# Reading the interface between a minibinder and a DUF2087 protein

Target, a DUF2087 domain-containing protein from Nocardiopsis: MPEERGPRELTEHERGEVLRTYMPQGRITAVPVRRPDRLVLLDQVARAFEPGVRYTGAEVNAVLCRFSADLVVLRRSLVDEGFMEQDRTHYWRCGGTVDL

Starting design, a 68-residue minibinder: MKLSEEELKREIKKLAREVVKKEGLSEEQKKEVERYADNVIKDPEDFPEFDREETVRALKVLIKQLKQ

The site is a largely helical surface on the target. Small side chains (Ala58, Ala62, Cys65) let a partner approach closely, while Arg27, Arg66 and Arg75 bring positive charge. All structures and outcomes here are computed rather than measured, so each statement about binding is a prediction from a modelled interface.

In the starting design, binder helix 2 lays Tyr36 against target Asn61, Ala62 and Cys65. From binder helix 3, Ala58 meets target Ala58 and Glu59, Leu62 meets target Ala62 and Arg66, and Gln65 hydrogen-bonds to target Arg66 and the backbone of target Ala48.

Substitutions are always in the binder. Each variant is built on and compared with the current lead, the best design so far.

## 1. Asp43→Asn

Asp43→Asn outperforms the starting design in silico and becomes the current lead. In the loop between binder helices 2 and 3, Asp43 forms a salt bridge with target Arg75, whereas the neutral Asn has no lasting contact.

Nearby, binder Asn39 gains contact with target Cys65, binder Phe47 reaches target Leu71, and the backbone of binder Asp46 hydrogen-bonds to target Asn61. Better seating of the loop may outweigh the losses, which include the salt bridge from binder Glu32 to target Arg27 and the hydrogen bond from binder Glu54 to target Thr56.

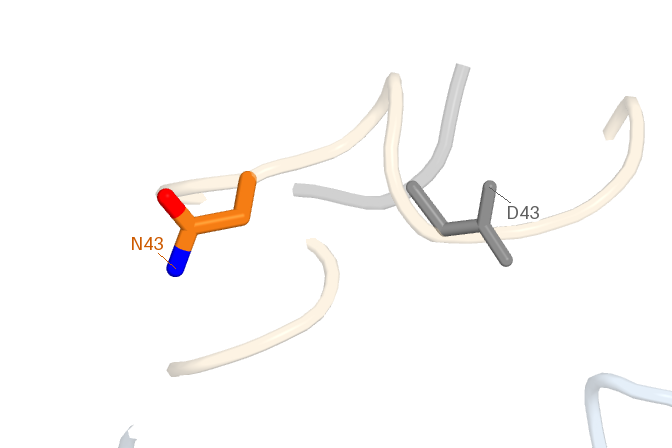
Asp43→Asn with the old binder laid onto the new pose, the old side chain gray and the new orange; target residues, otherwise blue, are too distant to be drawn. Here and below, any dashes link polar atoms that lie close in one sampled model; the text counts only contacts that most of the models share.

## 2. Tyr36→Phe

With Tyr36→Phe, predicted affinity is lower, and the lead stands. On helix 2, Tyr touches target Asn61, Ala62 and Cys65, but Phe retains only Ala62. Binder Phe47 also loses target Leu71. The rings differ by just a hydroxyl, which may help position this part of the binder.

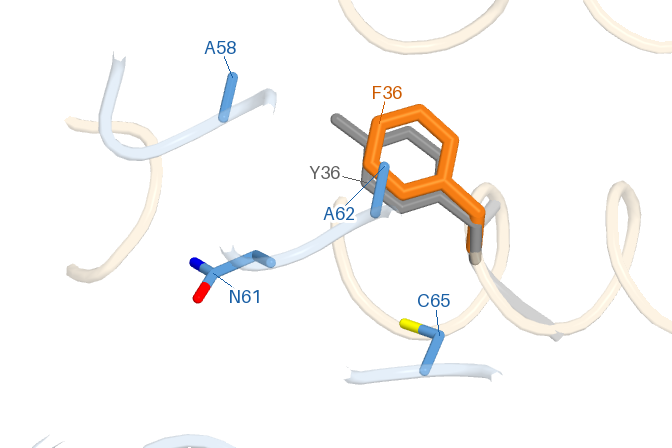
Tyr36→Phe beside target Ala58, Asn61, Ala62 and Cys65.

## 3. Glu54→His and Gln65→Ala

Together, Glu54→His and Gln65→Ala are predicted to be tolerated, ranking about level with the lead without replacing it. Both lie on helix 3. Glu54 only grazes target Thr56, and His finds no regular partner. Ala65 keeps contact with target Val63 but gives up the glutamine's hydrogen bonds to target Ala48 and Arg66. Those bonds may be dispensable, or offset by gains such as binder Glu32 settling against target Arg66.

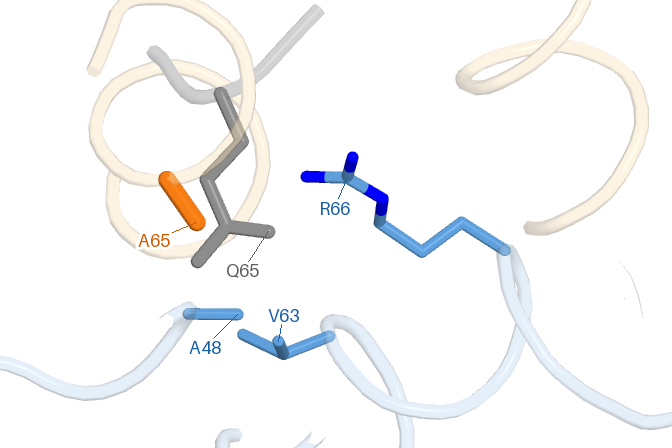
Gln65→Ala with target Ala48, Val63 and Arg66.

## 4. Phe47→Val

The Phe47→Val variant underperforms in silico and is set aside. From the binder loop, Phe reaches target Asn61 and Leu71, while Val makes no sustained contact. The backbone hydrogen bond from binder Asp46 to target Asn61 also disappears, suggesting that the large ring both covers the target surface and steadies the loop.

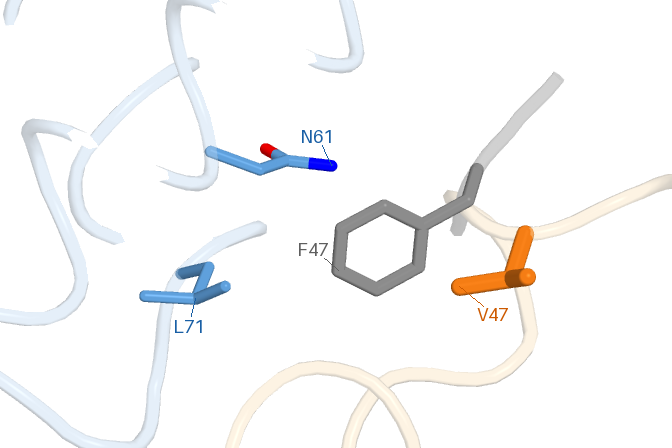
Phe47→Val near target Asn61 and Leu71.

## 5. Tyr36→Phe and Asn39→Leu

When Tyr36→Phe is paired with Asn39→Leu, the modelled interaction gets weaker, so neither is kept. This time Phe36 preserves the tyrosine's contacts. Leu39, a turn further along helix 2, touches target Cys65 and Ala69, but its hydrocarbon side chain cannot reproduce the asparagine's hydrogen bond to the Ala69 backbone. Binder Asp46 also loses its bond to target Asn61. Missing hydrogen bonds are a plausible cost, though the leucine's share is unclear because Tyr36→Phe underperforms alone.

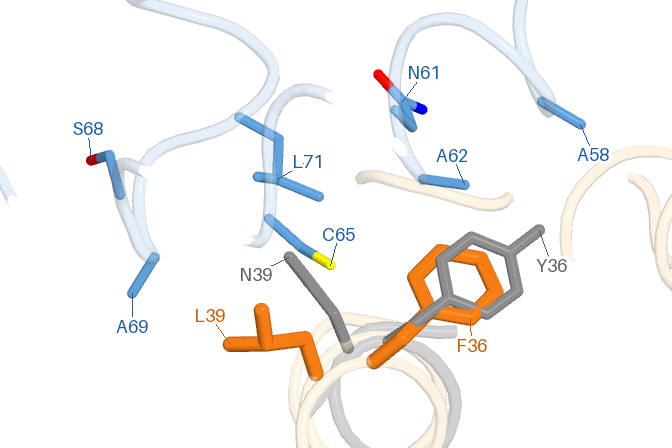
Tyr36→Phe and Asn39→Leu with target residues including Asn61, Ala62, Cys65 and Ala69.

## 6. Gln65→Arg

Gln65→Arg is predicted to be severely damaging, and the lead is unchanged. Gln fits against target Ala48, Val63 and Arg66. With Arg, the binder cannot be placed reliably, so there are no new contacts to read. A long, positive side chain may be repelled by target Arg66.

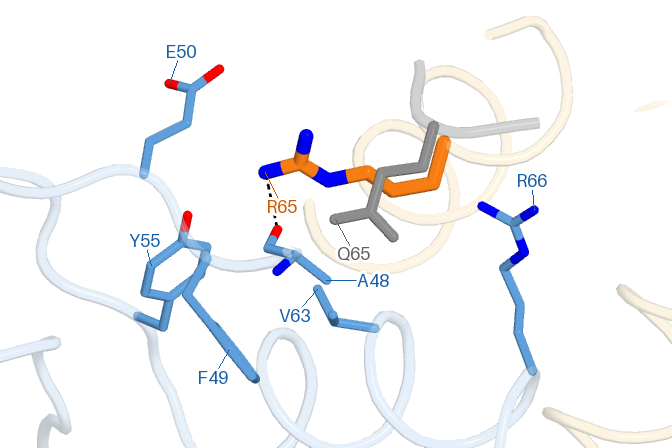
Gln65→Arg among target residues including Ala48, Glu50, Val63 and Arg66.

## 7. Pro44→Ala

Predicted affinity is lower for Pro44→Ala, which is dropped. Neither side chain holds a contact with the target, yet the surrounding loop changes partners. Binder Asn43 now touches target Leu71 and Val72, binder Asp46 trades its bond to target Asn61 for a salt bridge with target Arg75, and binder Phe47 leaves target Leu71. Proline restricts the backbone and probably maintains a more useful loop shape.

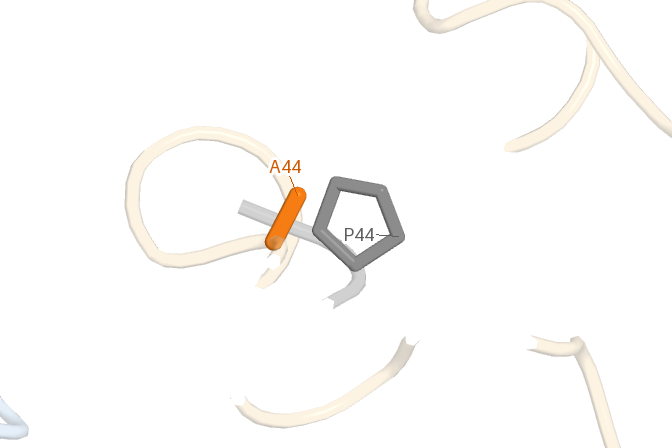
Pro44→Ala, with no target residue near enough to be drawn.

## 8. Glu45→Asp and Gln65→Leu

With Glu45→Asp and Gln65→Leu, the modelled interaction gets stronger, and both enter the current lead. Loop position 45 has no persistent target contact before or after. Leu65 rests against target Ala48 and Arg66 without the glutamine's hydrogen bonds, and binder Phe47 gains target Cys65.

Leucine may suit the alanine's methyl group and the arginine's hydrocarbon stem. Since neither substitution is tested alone, the credit belongs to the pair.

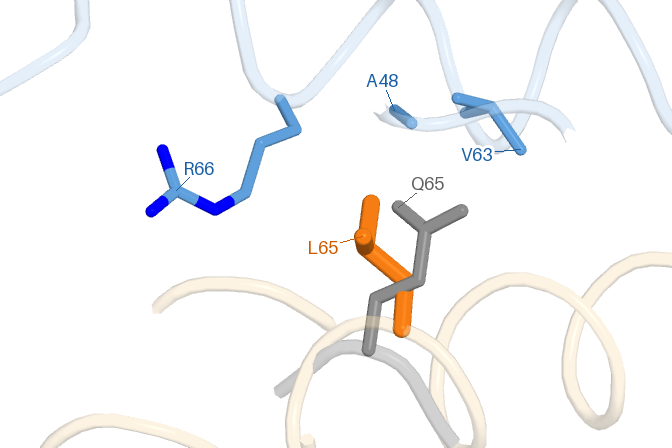
Gln65→Leu with target Ala48, Val63 and Arg66.

## 9. Glu34→Tyr

Glu34→Tyr is predicted to be advantageous and is carried forward. This helix 2 position makes no stable contact with the target as either Glu or Tyr, and no contacts change elsewhere. The contacts therefore do not explain the gain.

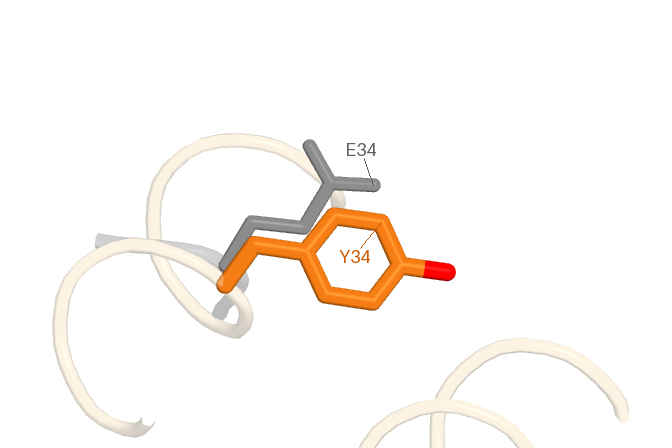
Glu34→Tyr, with no target residue within drawing distance.

## 10. Glu54→Phe and Ala58→His

The variant combining Glu54→Phe and Ala58→His underperforms by a wide margin in silico and is discarded. In the lead, binder Glu54 just brushes target Ala58, while binder Ala58 sits against target Ala58 and Glu59. The variant yields no trustworthy arrangement of the complex. Bulky rings may crowd this face of helix 3, but their effects cannot be separated here.

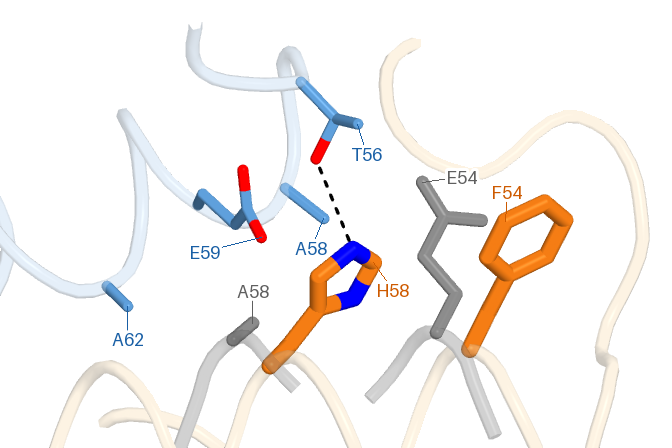
Glu54→Phe and Ala58→His opposite target Thr56, Ala58, Glu59 and Ala62.

## 11. Pro48→Leu

After Pro48→Leu, predicted affinity is much lower, so proline stays. It touches target Ala58 from the binder loop, and Leu fails to keep that contact. Its neighbours are affected too: binder Asp46 loses target Val72, and binder Phe47 loses target Cys65. This proline likely supplies both packing and loop shape.

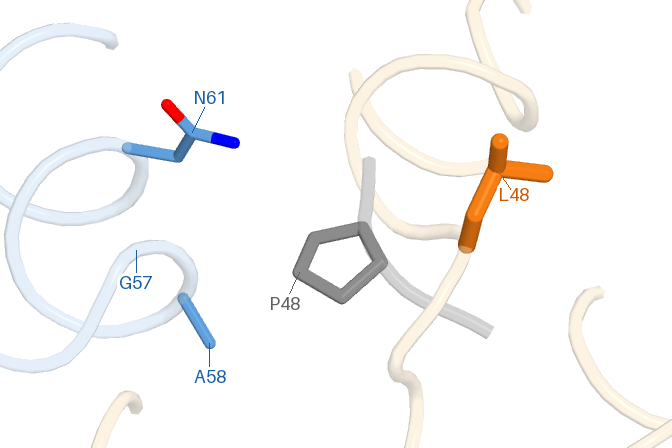
Pro48→Leu near target Gly57, Ala58 and Asn61.

## 12. Ala58→Gln

The modelled interaction gets far weaker with Ala58→Gln, and the lead holds. The binder's alanine presents only a methyl group to target Ala58 and Glu59. With Gln, no dependable binding geometry emerges, suggesting that even a flexible side chain finds too little room between the helices.

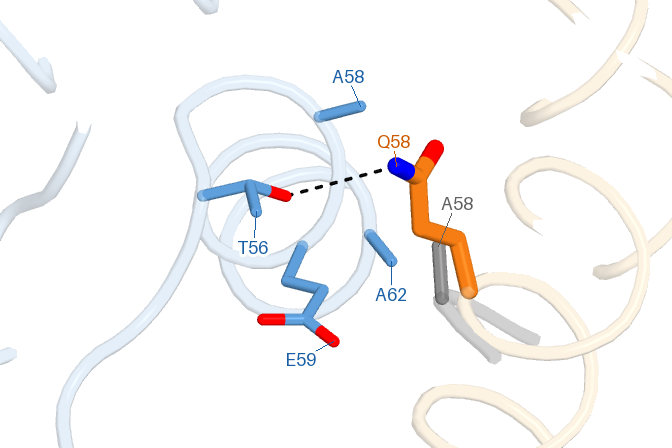
Binder Ala58→Gln facing target Thr56, Ala58, Glu59 and Ala62.

## 13. Ala58→Thr

Ala58→Thr is predicted to be highly damaging and is not adopted. The alanine's fit against target Ala58 and Glu59 gives way to an uncertain placement of the binder. Thr is only modestly larger, but it branches next to the backbone and is less suited to helices. Taken with the Gln and His variants, this points to a tight size limit.

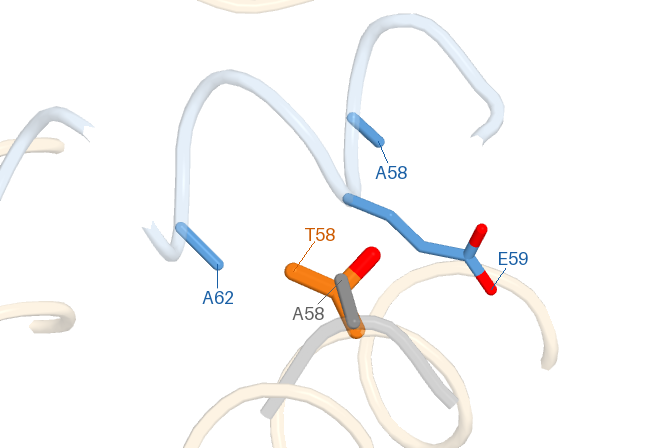
Binder Ala58→Thr facing target Ala58, Glu59 and Ala62.

## 14. Tyr36→Phe and Asn39→Leu

Applied to the current lead, Tyr36→Phe with Asn39→Leu greatly underperforms in silico and is again left out. Phe36 keeps contact with target Ala62 and Cys65, while Leu39 once more lacks the hydrogen bond to the target Ala69 backbone. In addition, binder Phe47 loses target Cys65 and binder Pro48 loses target Ala58. This disturbance of the loop may be why the penalty is larger than in variant 5.

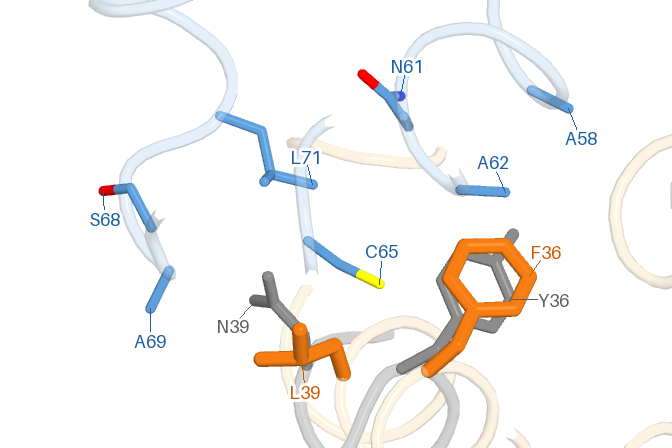
Tyr36→Phe and Asn39→Leu with target residues including Ala62, Cys65, Ala69 and Leu71.

## 15. Phe47→Gly

Predicted affinity is far lower with Phe47→Gly, so the lead keeps Phe. Removing the ring erases its contacts with target Asn61, Cys65 and Leu71, and binder Asp46 lets go of target Asn61 and Val72. As with Val, the loop appears to lose an anchor, and glycine's flexibility may add to the cost.

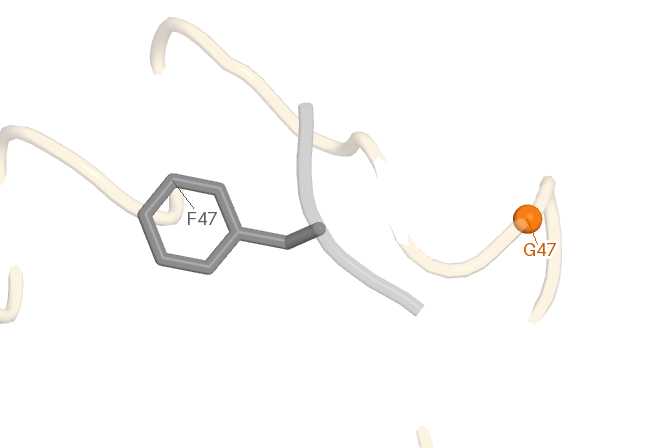
Phe47→Gly with the old binder laid onto the new pose and no target residue close enough to be drawn.

## 16. Met1→Pro

Met1→Pro leaves predicted affinity essentially unchanged and is not carried forward. Neither residue engages the target from the binder's N-terminus, which fits a neutral result.

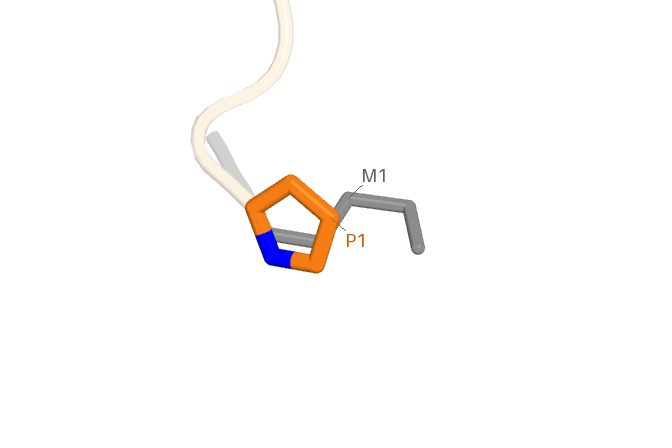
Met1→Pro, with no target residue close enough to appear.

## 17. Leu65→Lys

With Leu65→Lys, the modelled interaction gets much weaker, and Leu remains. Lys touches target Ala48 and hydrogen-bonds to its backbone, but loses the leucine's contact with target Arg66. Binder Glu32 also leaves target Arg66, and the salt bridge from binder Lys64 to target Glu50 breaks. As with Arg in variant 6, positive charge near target Arg66 is a likely cause.

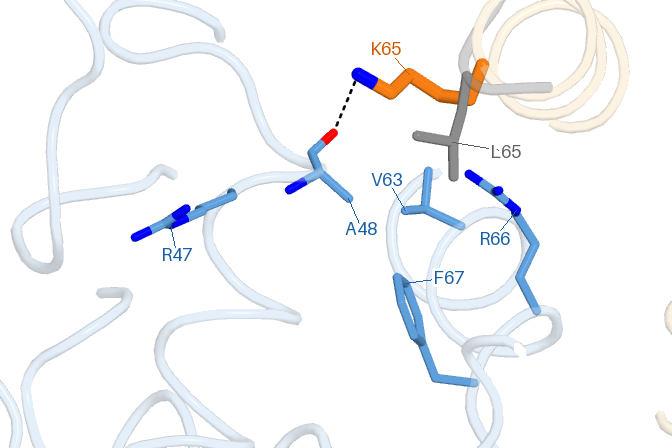
Leu65→Lys among target Arg47, Ala48, Val63, Arg66 and Phe67.

## The final design

The best design is variant 9, which carries Glu34→Tyr, Asp43→Asn, Glu45→Asp and Gln65→Leu. It far outperforms the starting design in silico.

Final sequence: MKLSEEELKREIKKLAREVVKKEGLSEEQKKEVYRYADNVIKNPDDFPEFDREETVRALKVLIKLLKQ

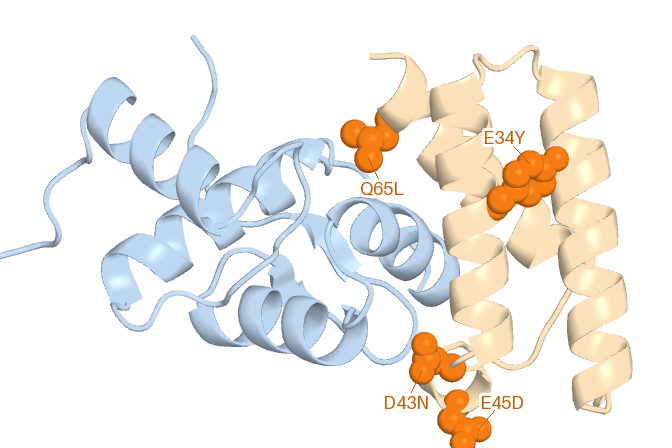
The final complex, with the target pale blue, the binder pale orange and the side chains that differ from the start as orange spheres.

## What this target wants from a binder

On binder helix 2, the predictions favor Tyr36 over target Ala62 and Cys65, together with Asn39, whose amide bonds to the target Ala69 backbone. In the loop, they favor a large aromatic residue at 47, where Phe spans target Asn61, Cys65 and Leu71, with prolines at 44 and 48. Neutral Asn is preferred to Asp at binder position 43, and Tyr to Glu at 34, although neither preferred residue has a steady target contact.

On binder helix 3, they favor a very small side chain at 58 and an uncharged one at 65, where the final design places Leu against target Ala48 and Arg66. Binder Val61 and Leu62 add nonpolar packing, and binder Glu32 and Lys64 form salt bridges with target Arg27 and Glu50 respectively, though no variant tests these positions.

The changes to avoid in the binder, according to the predictions, are enlarging Ala58, placing positive charge at 65, shrinking Phe47, replacing either loop proline, and removing the Tyr36 hydroxyl, with or without Leu at 39.